Scientist: Our nanobody covers a mostly helical surface of GQ566_00045, a UPF0147 protein from unclassified Methanosarcinales. Both chains are numbered sequentially.
The target is: MMPMSIKETVEQCNIILDTILNDTSVPRNIRHAADEIKKNLSNENESISFRAATSLNILNKITNDPNMPMHTRTLVWNLASQFEMIAVEE
The starting binder is: DVQLVESGGGLVHPGGSLRLSCAASGRTSSIHAMGWFRQAPGKDREFVAAILRRSGFTYYADSVQGRFTISRDNDKNSVYLQMNSLKPEDTAVYYCAARTGALPPDTIGNYDYWGRGTQVTVSS

Here is the predicted structure of the unmutated complex.
């Protein structure tokens, strides 16, 4: 099958980010990071690869947070994986 | 195709340390992530740790968080598992695994390539 387009990948990432944002069991700092990433992905003044790379930097700040719920750690991995693939667009 | 070869297993006392290595060869450019699973006698194979090839982003099972560290060396197409503070419960065959897709890290069915395993035994 053909791989997902960058547009489809960004849409999937936004769904994951919304899941984190709407989950009250997730600590506030992690939800704030997800919100920051959503805003970053919406910034059409930057290339998609730049937006993905800067979003990885935001994720890196929270990856070792001991208060991150297990189900959220899986979502964060998925985000990082997708951003890593997008960040090498050219 | 991709081949994975594990090394570094052995016998160690509780509280000890071991470092596992996994070397990938063949069509390694397609590998997106690598990881470790383990299987104790009579139990299902379970996820241990995974690392994204490019960024180095890591993910650990709860049972090993803080004791095990996964790392990679892209020049050697290798990943490593540093296992500290080993417990008898860590006794298992440890398998290296690799995948080409961006799917959840802990799902065994999403890993496309597997090594043959290396035995780790933690015993007094």
């Amino acid at each position: 099958m053909m791989p997902m387009s960058i547009k489809e990948t960004v849409e999937q990432c936004n769904i994951i980010l919304d899941t984190i944002l709407n989950d009250t069991s997730v600590p506030r700092n992690i939800r704030h990071a997800a919100d920051e990433i959503k805003k970053n992905l919406s910034n059409e003044n930057e290339s998609i690869s730049f937006r993905a790379a800067t979003s990885l930097n935001i994720l890196n700040k929270i990856t070792n947070d001991p208060n991150m719920p297990m189900h959220t750690r899986t979502l964060v991995w998925n985000l990082a994986s997708q951003f890593e693939m997008i960040a090498v667009e050219e | 195709d991709v081949q994975l070869v594990e090394s570094g297993g052995g016998l160690v006392h509780p509280g000890g340390s071991l470092r596992l290595s996994c070397a990938a060869s063949g069509r390694t450019s397609s590998i997106h992530a690598m990881g470790w699973f383990r299987q104790a006698p009579g139990k299902d194979r379970e996820f241990v740790a995974a690392i994204l090839r490019r960024s180095g982003f890591t993910y650990y099972a709860d049972s090993v968080q803080g004791r095990f560290t996964i790392s990679r060396d892209n020049d050697k197409n290798s990943v490593y598992l540093q296992m500290n503070s080993l417990k008898p419960e860590d006794t298992a065959v440890y398998y290296c695994a690799a995948r080409t897709g961006a799917l959840p890290p802990d799902t065994i069915g999403n890993y496309d390539y597997w090594g043959r395993g290396t035995q780790v035994t933690v015993s007094s």

Colleague: That surface includes the target's Trp77, Ala80, Ser81, Glu84 and Met85. Every structure and binding outcome here is computed, not measured.

Scientist: Does Leu52Ala + Ala102Ser hurt binding?

Colleague: Yes, it is predicted to hurt, and no reliable pose emerges. The binder's CDR2 Leu52 rests against target Trp77, Ala80, Ser81 and Glu84, while its Ala102 only grazes the surface. Alanine may leave a gap at 52, though neither swap is isolated.

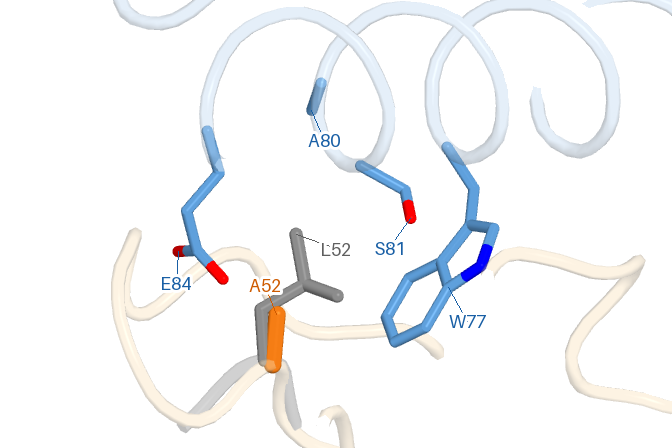
Leu52Ala, overlaid on the parent's pose, near target Trp77, Ala80, Ser81 and Glu84, with old side chain gray, new orange and target blue. Here and below, any dashes link polar atoms that lie close in one sampled model; the description keeps to bonds found in a majority of the models.

Scientist: Is Phe57Val + Tyr59Phe + Gly101Ala bad news?

Colleague: No, the prediction is about neutral. The binder shifts: Val57 meets target Asn60 and Thr63, Phe59 covers Trp77 and Ala80, and Ala101 makes no lasting contact. New backbone hydrogen bonds to target Asn64 may offset the one lost to Ser81.

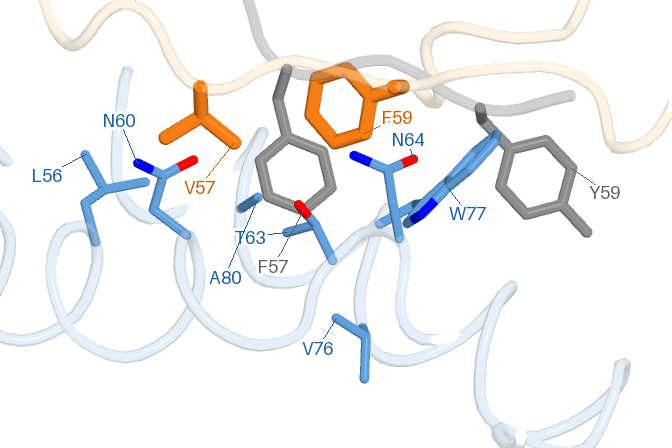
Phe57Val + Tyr59Phe near target Asn60, Thr63, Trp77 and Ala80.

Scientist: Does His32Ser + Leu103Tyr reduce affinity?

Colleague: No, predicted affinity seems steady. In CDR1, serine gives up histidine's hydrogen bond to target Ser81 and its packing on Met85, at little apparent cost. Binder position 103 bonds to target Trp77 through its backbone, which tyrosine preserves.

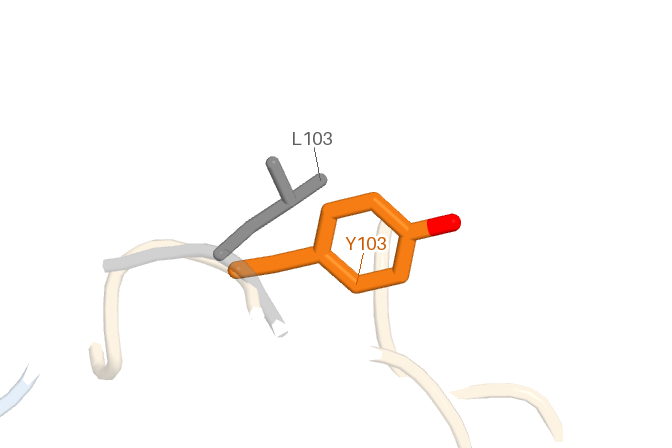
Leu103Tyr, with no target residue near enough to draw.

Scientist: Tell me if Tyr59Phe + Arg99Met compromises binding.

Colleague: It doesn't; modelled binding strengthens, making this the parent. Without its hydroxyl, the binder's ring at 59 loses a hydrogen bond to target Thr74 but still lies against Arg73, Thr74 and Trp77. Met99 makes no stable contact, while binder Ala102 settles onto target Met85. Either swap could be responsible.

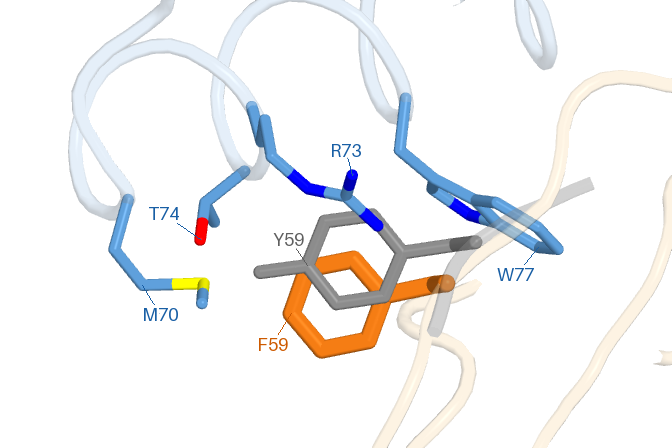
Tyr59Phe beside target Arg73, Thr74 and Trp77.

Scientist: What's your best estimate for Gly56Lys + Phe59Glu + Gly101Ser?

Colleague: Binding weakens, by this estimate. Glu59 hydrogen-bonds to target Thr74 but loses the ring's packing, probably a poor trade beside a large aromatic like Trp77. Lys56 only brushes target Glu84, and the binder's Ser101 and Ala102 lose touch with Met85.

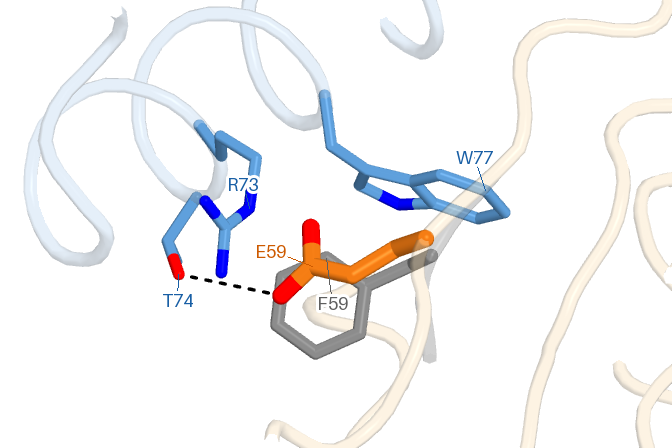
Phe59Glu beside target Arg73, Thr74 and Trp77.

Scientist: Evaluate His32Lys + Pro105Val.

Colleague: Predicted affinity falls sharply, with no dependable pose. The parent's His32 bonds to target Ser81, and its CDR3 Pro105 sits against Trp77. Since serine is tolerated at 32, I suspect lysine's length and charge, or the loss of proline's rigidity.

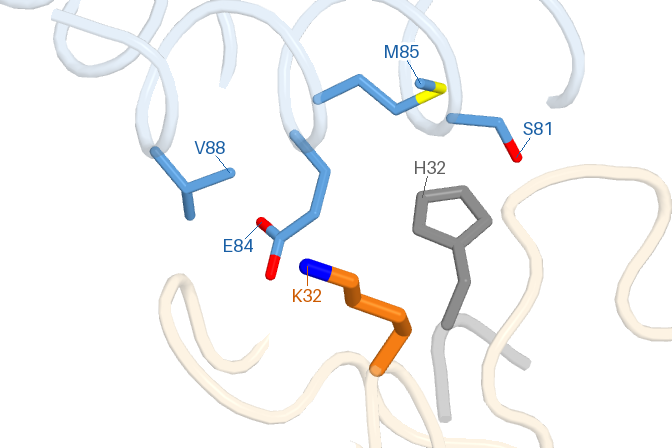
His32Lys near target Ser81, Glu84 and Met85.

Scientist: Does Phe57Val + Thr58Gln hurt?

Colleague: No, computed binding is essentially unchanged. The smaller Val57 keeps target Thr63 and Ala80 but lets go of Val76 and Trp77, and Gln58 only skims the surface. Added contacts with target Leu56 and Met70 may compensate.

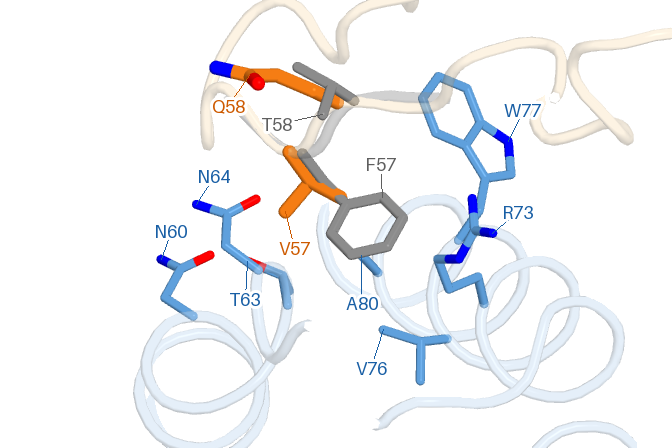
Phe57Val + Thr58Gln near target Thr63, Asn64, Trp77 and Ala80.

Scientist: Real talk, is Ser55Tyr + Thr58Asp + Pro104Met bad news?

Colleague: No, it's predicted to be neutral. Tyr55 loses serine's side-chain bond to target Glu84 but reaches Leu56, Leu59, Asn60 and Thr63. Asp58 forms a salt bridge with target Arg73, and Met104 meets Asn78. The contacts don't explain why these additions bring no gain.

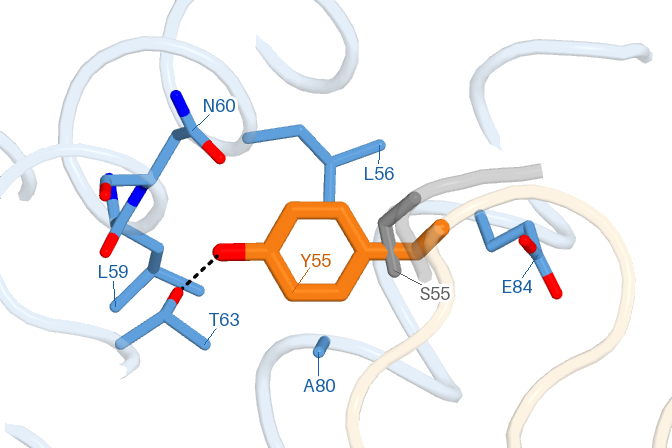
Ser55Tyr among target Leu56, Leu59, Asn60, Thr63 and Glu84.

Scientist: Does Ser55Asp + Phe57Asn + Leu103Ile reduce affinity?

Colleague: Yes, it seems to drop steeply in the model, which finds no convincing pose. Asp55 would put a negative charge beside target Glu84, where serine hydrogen-bonds, and Asn57 makes a hydrophobic contact polar. Both plausibly hurt, though Ile103 could contribute.

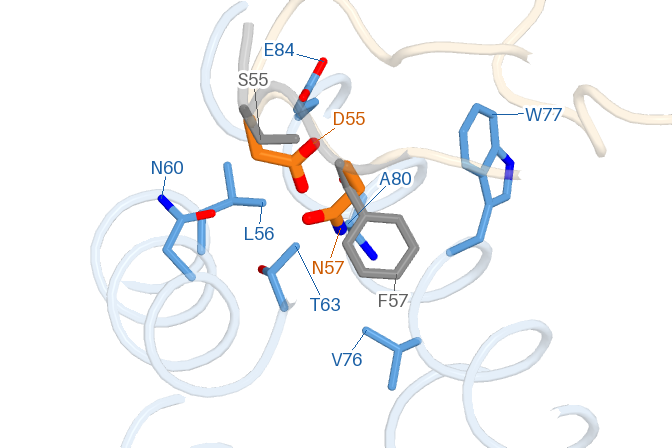
Ser55Asp + Phe57Asn, overlaid on the parent's pose, near target Trp77, Ala80 and Glu84.

Scientist: Tell me if Phe57Val + Asp106Gly compromises binding.

Colleague: It doesn't; predicted binding strengthens greatly, giving a new parent. The binder shifts, moving Val57 onto target Asn60. Its framework Phe47 replaces Ala33 and Ala50 against target Trp77, and its Thr58 backbone bonds to Thr63 and Asn64. Gly106 hardly reaches Trp77. Valine brings no gain in the earlier combinations, so removing aspartate's charge or loosening CDR3 may matter.

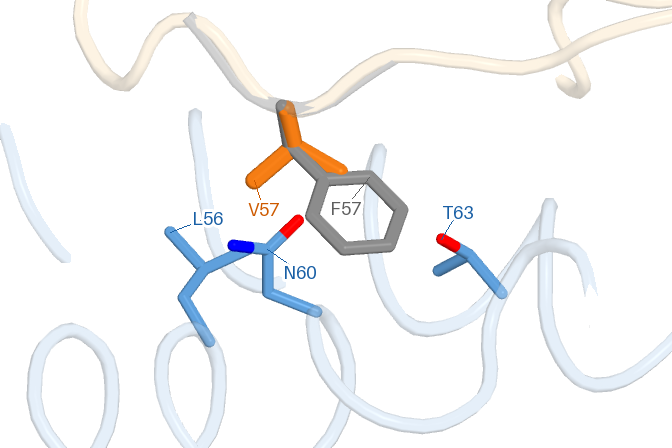
Phe57Val, with the old binder overlaid on the new pose, near target Leu56, Asn60 and Thr63.

Scientist: Would you estimate that Thr58His + Phe59Ile strengthens, weakens or preserves binding?

Colleague: Weakens it greatly, by this estimate. The parent's Phe59 now spans target Thr63, Trp77 and Ala80, whereas Ile59 falls back toward Arg73 and Thr74. His58 bonds to target Asn64 but not Thr63. The binder slips toward its earlier pose, losing Phe47's hold on Trp77 and Asp62's salt bridge to target Arg73.

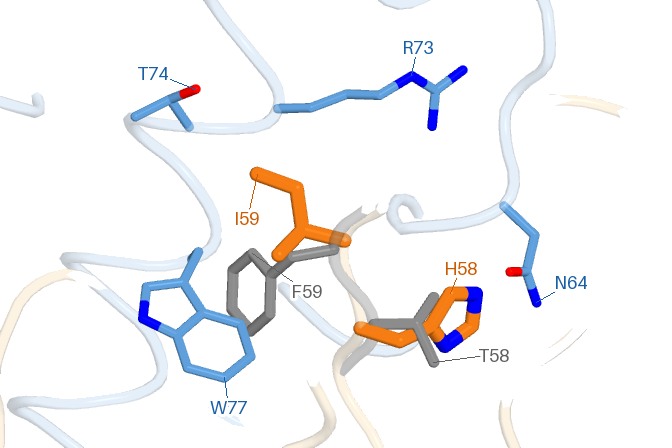
Thr58His + Phe59Ile, with the old binder overlaid on the new pose, near target Asn64, Arg73, Thr74 and Trp77.

Scientist: Evaluate Leu52Ile + Ser55Phe.

Colleague: Computed affinity decreases heavily, and the pose becomes uncertain. Isoleucine branches nearer the backbone and may fit poorly where leucine meets target Ala80, Ser81 and Glu84. Phe55 lacks the hydroxyl that both serine and the tolerated tyrosine offer.

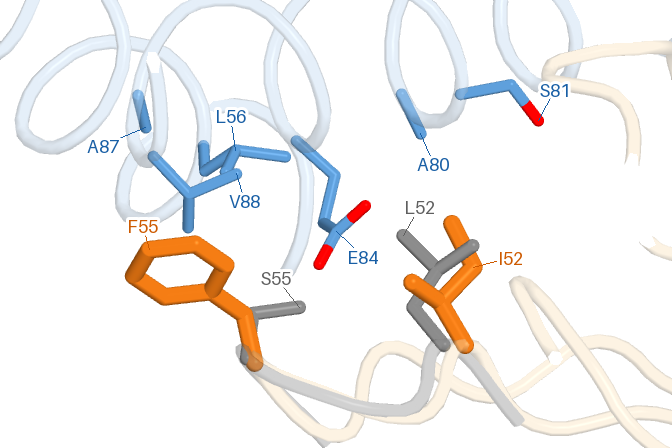
Leu52Ile + Ser55Phe near target Leu56, Ala80, Ser81 and Glu84.

Scientist: Does Ser55Leu + Pro105Gly hurt?

Colleague: Yes, badly in the prediction, leaving no trustworthy pose. Leucine cannot make serine's side-chain bond to target Glu84, and glycine removes the proline ring lying on Trp77. Either loss might be enough.

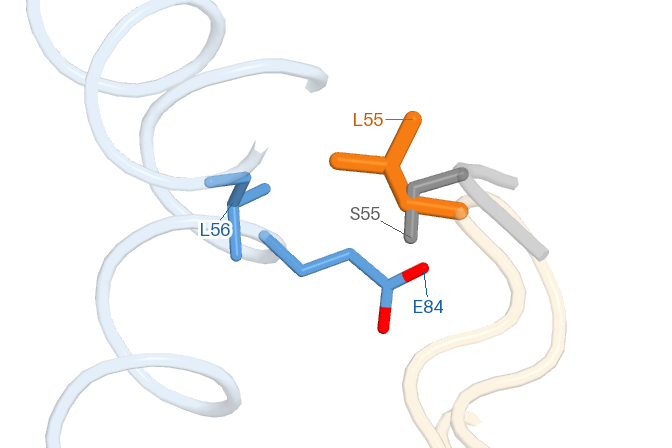
Ser55Leu near target Leu56 and Glu84.

Scientist: Is Thr58Asn + Phe59Ile + Ala102Gln bad news?

Colleague: Yes, modelled binding suffers severely. Asn58 still bonds to target Thr63 and Asn64, but Ile59 again retreats toward Arg73 as the pose shifts. Gln102 loses alanine's contacts with target Gln82 and Met85. The repeated slip suggests that a flat ring at 59 steadies the parent's pose.

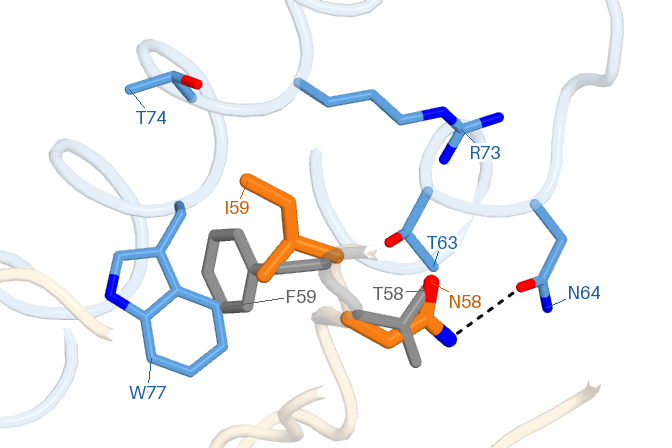
Thr58Asn + Phe59Ile, with the old binder overlaid on the new pose, near target Thr63, Asn64, Arg73 and Trp77.

Scientist: Does Leu52Val + Arg53Thr reduce affinity?

Colleague: Yes, predicted affinity drops steeply, without a credible pose. The parent's Arg53 scarcely contacts target Glu84, so the likelier cause is the shorter valine failing to fill leucine's place against Ala80 and Ser81.

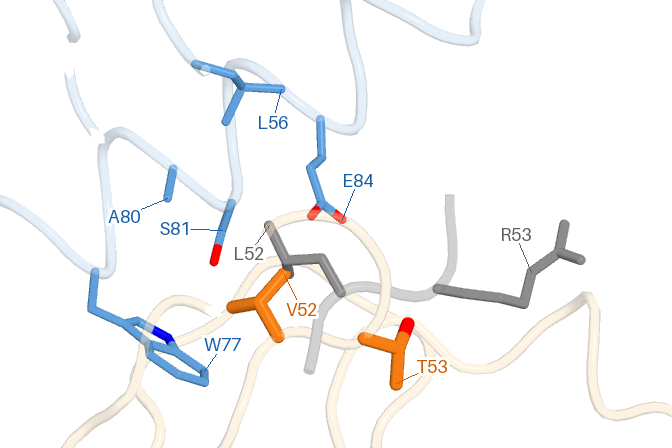
Leu52Val + Arg53Thr near target Ala80, Ser81 and Glu84.

Scientist: Tell me if Arg53Trp + Thr58Gln + Leu103Ala compromises binding.

Colleague: It doesn't; predicted binding strengthens, and these swaps stay. Trp53 gains a backbone hydrogen bond to target Glu84. Gln58 keeps the backbone bond to target Asn64 but not Thr63, and Ala103 keeps the one to Ser81. Binder Val57 also reaches target Leu56. The step may simply seat the loops better, with no single swap earning the credit.

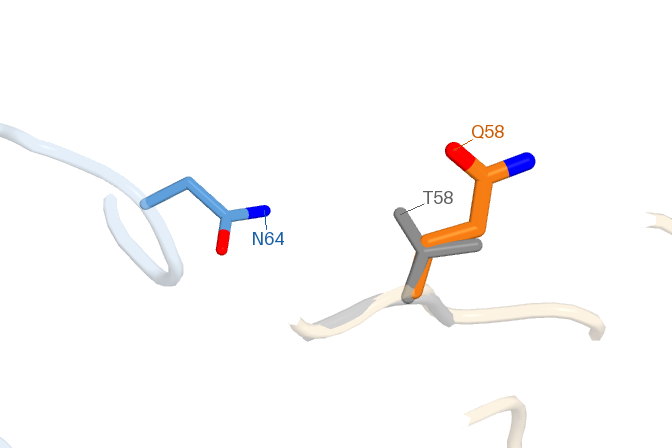
Thr58Gln beside target Asn64.

Scientist: Which design comes out best?

Colleague: That last one, predicted to bind far better than the start, with a confidently modelled interface. It carries Arg53Trp + Phe57Val + Thr58Gln + Tyr59Phe + Arg99Met + Leu103Ala + Asp106Gly.
Its sequence is: DVQLVESGGGLVHPGGSLRLSCAASGRTSSIHAMGWFRQAPGKDREFVAAILWRSGVQFYADSVQGRFTISRDNDKNSVYLQMNSLKPEDTAVYYCAAMTGAAPPGTIGNYDYWGRGTQVTVSS

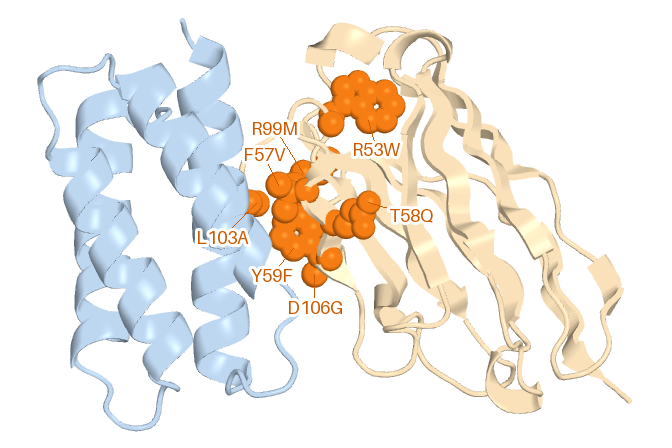
The final complex, with target pale blue, binder pale orange and changed side chains as orange spheres.

Scientist: So what does this target want?

Colleague: The predictions favor nonpolar rings around target Trp77, supplied by binder Phe47, Phe59 and Pro105. They favor leucine at binder 52 against target Ala80 and Ser81, a hydroxyl at 55 near Glu84, and a compact valine at 57 against Leu56 and Asn60, in a design with glycine at 106.

Backbone hydrogen bonds secure the rest: binder 53 to 55 with target Glu84, 58 and 60 with Asn64, and 102 and 103 with Gln82 and Ser81. That may be why binder 58 and 103 accept varied side chains. The binder's His32 and Asp62 add polar links to target Ser81 and Arg73.

The predictions argue against replacing the binder's Leu52 or Pro105, removing its ring at 59, or putting an acidic or purely hydrophobic residue at 55. Every step combines swaps, so each of these preferences is an inference.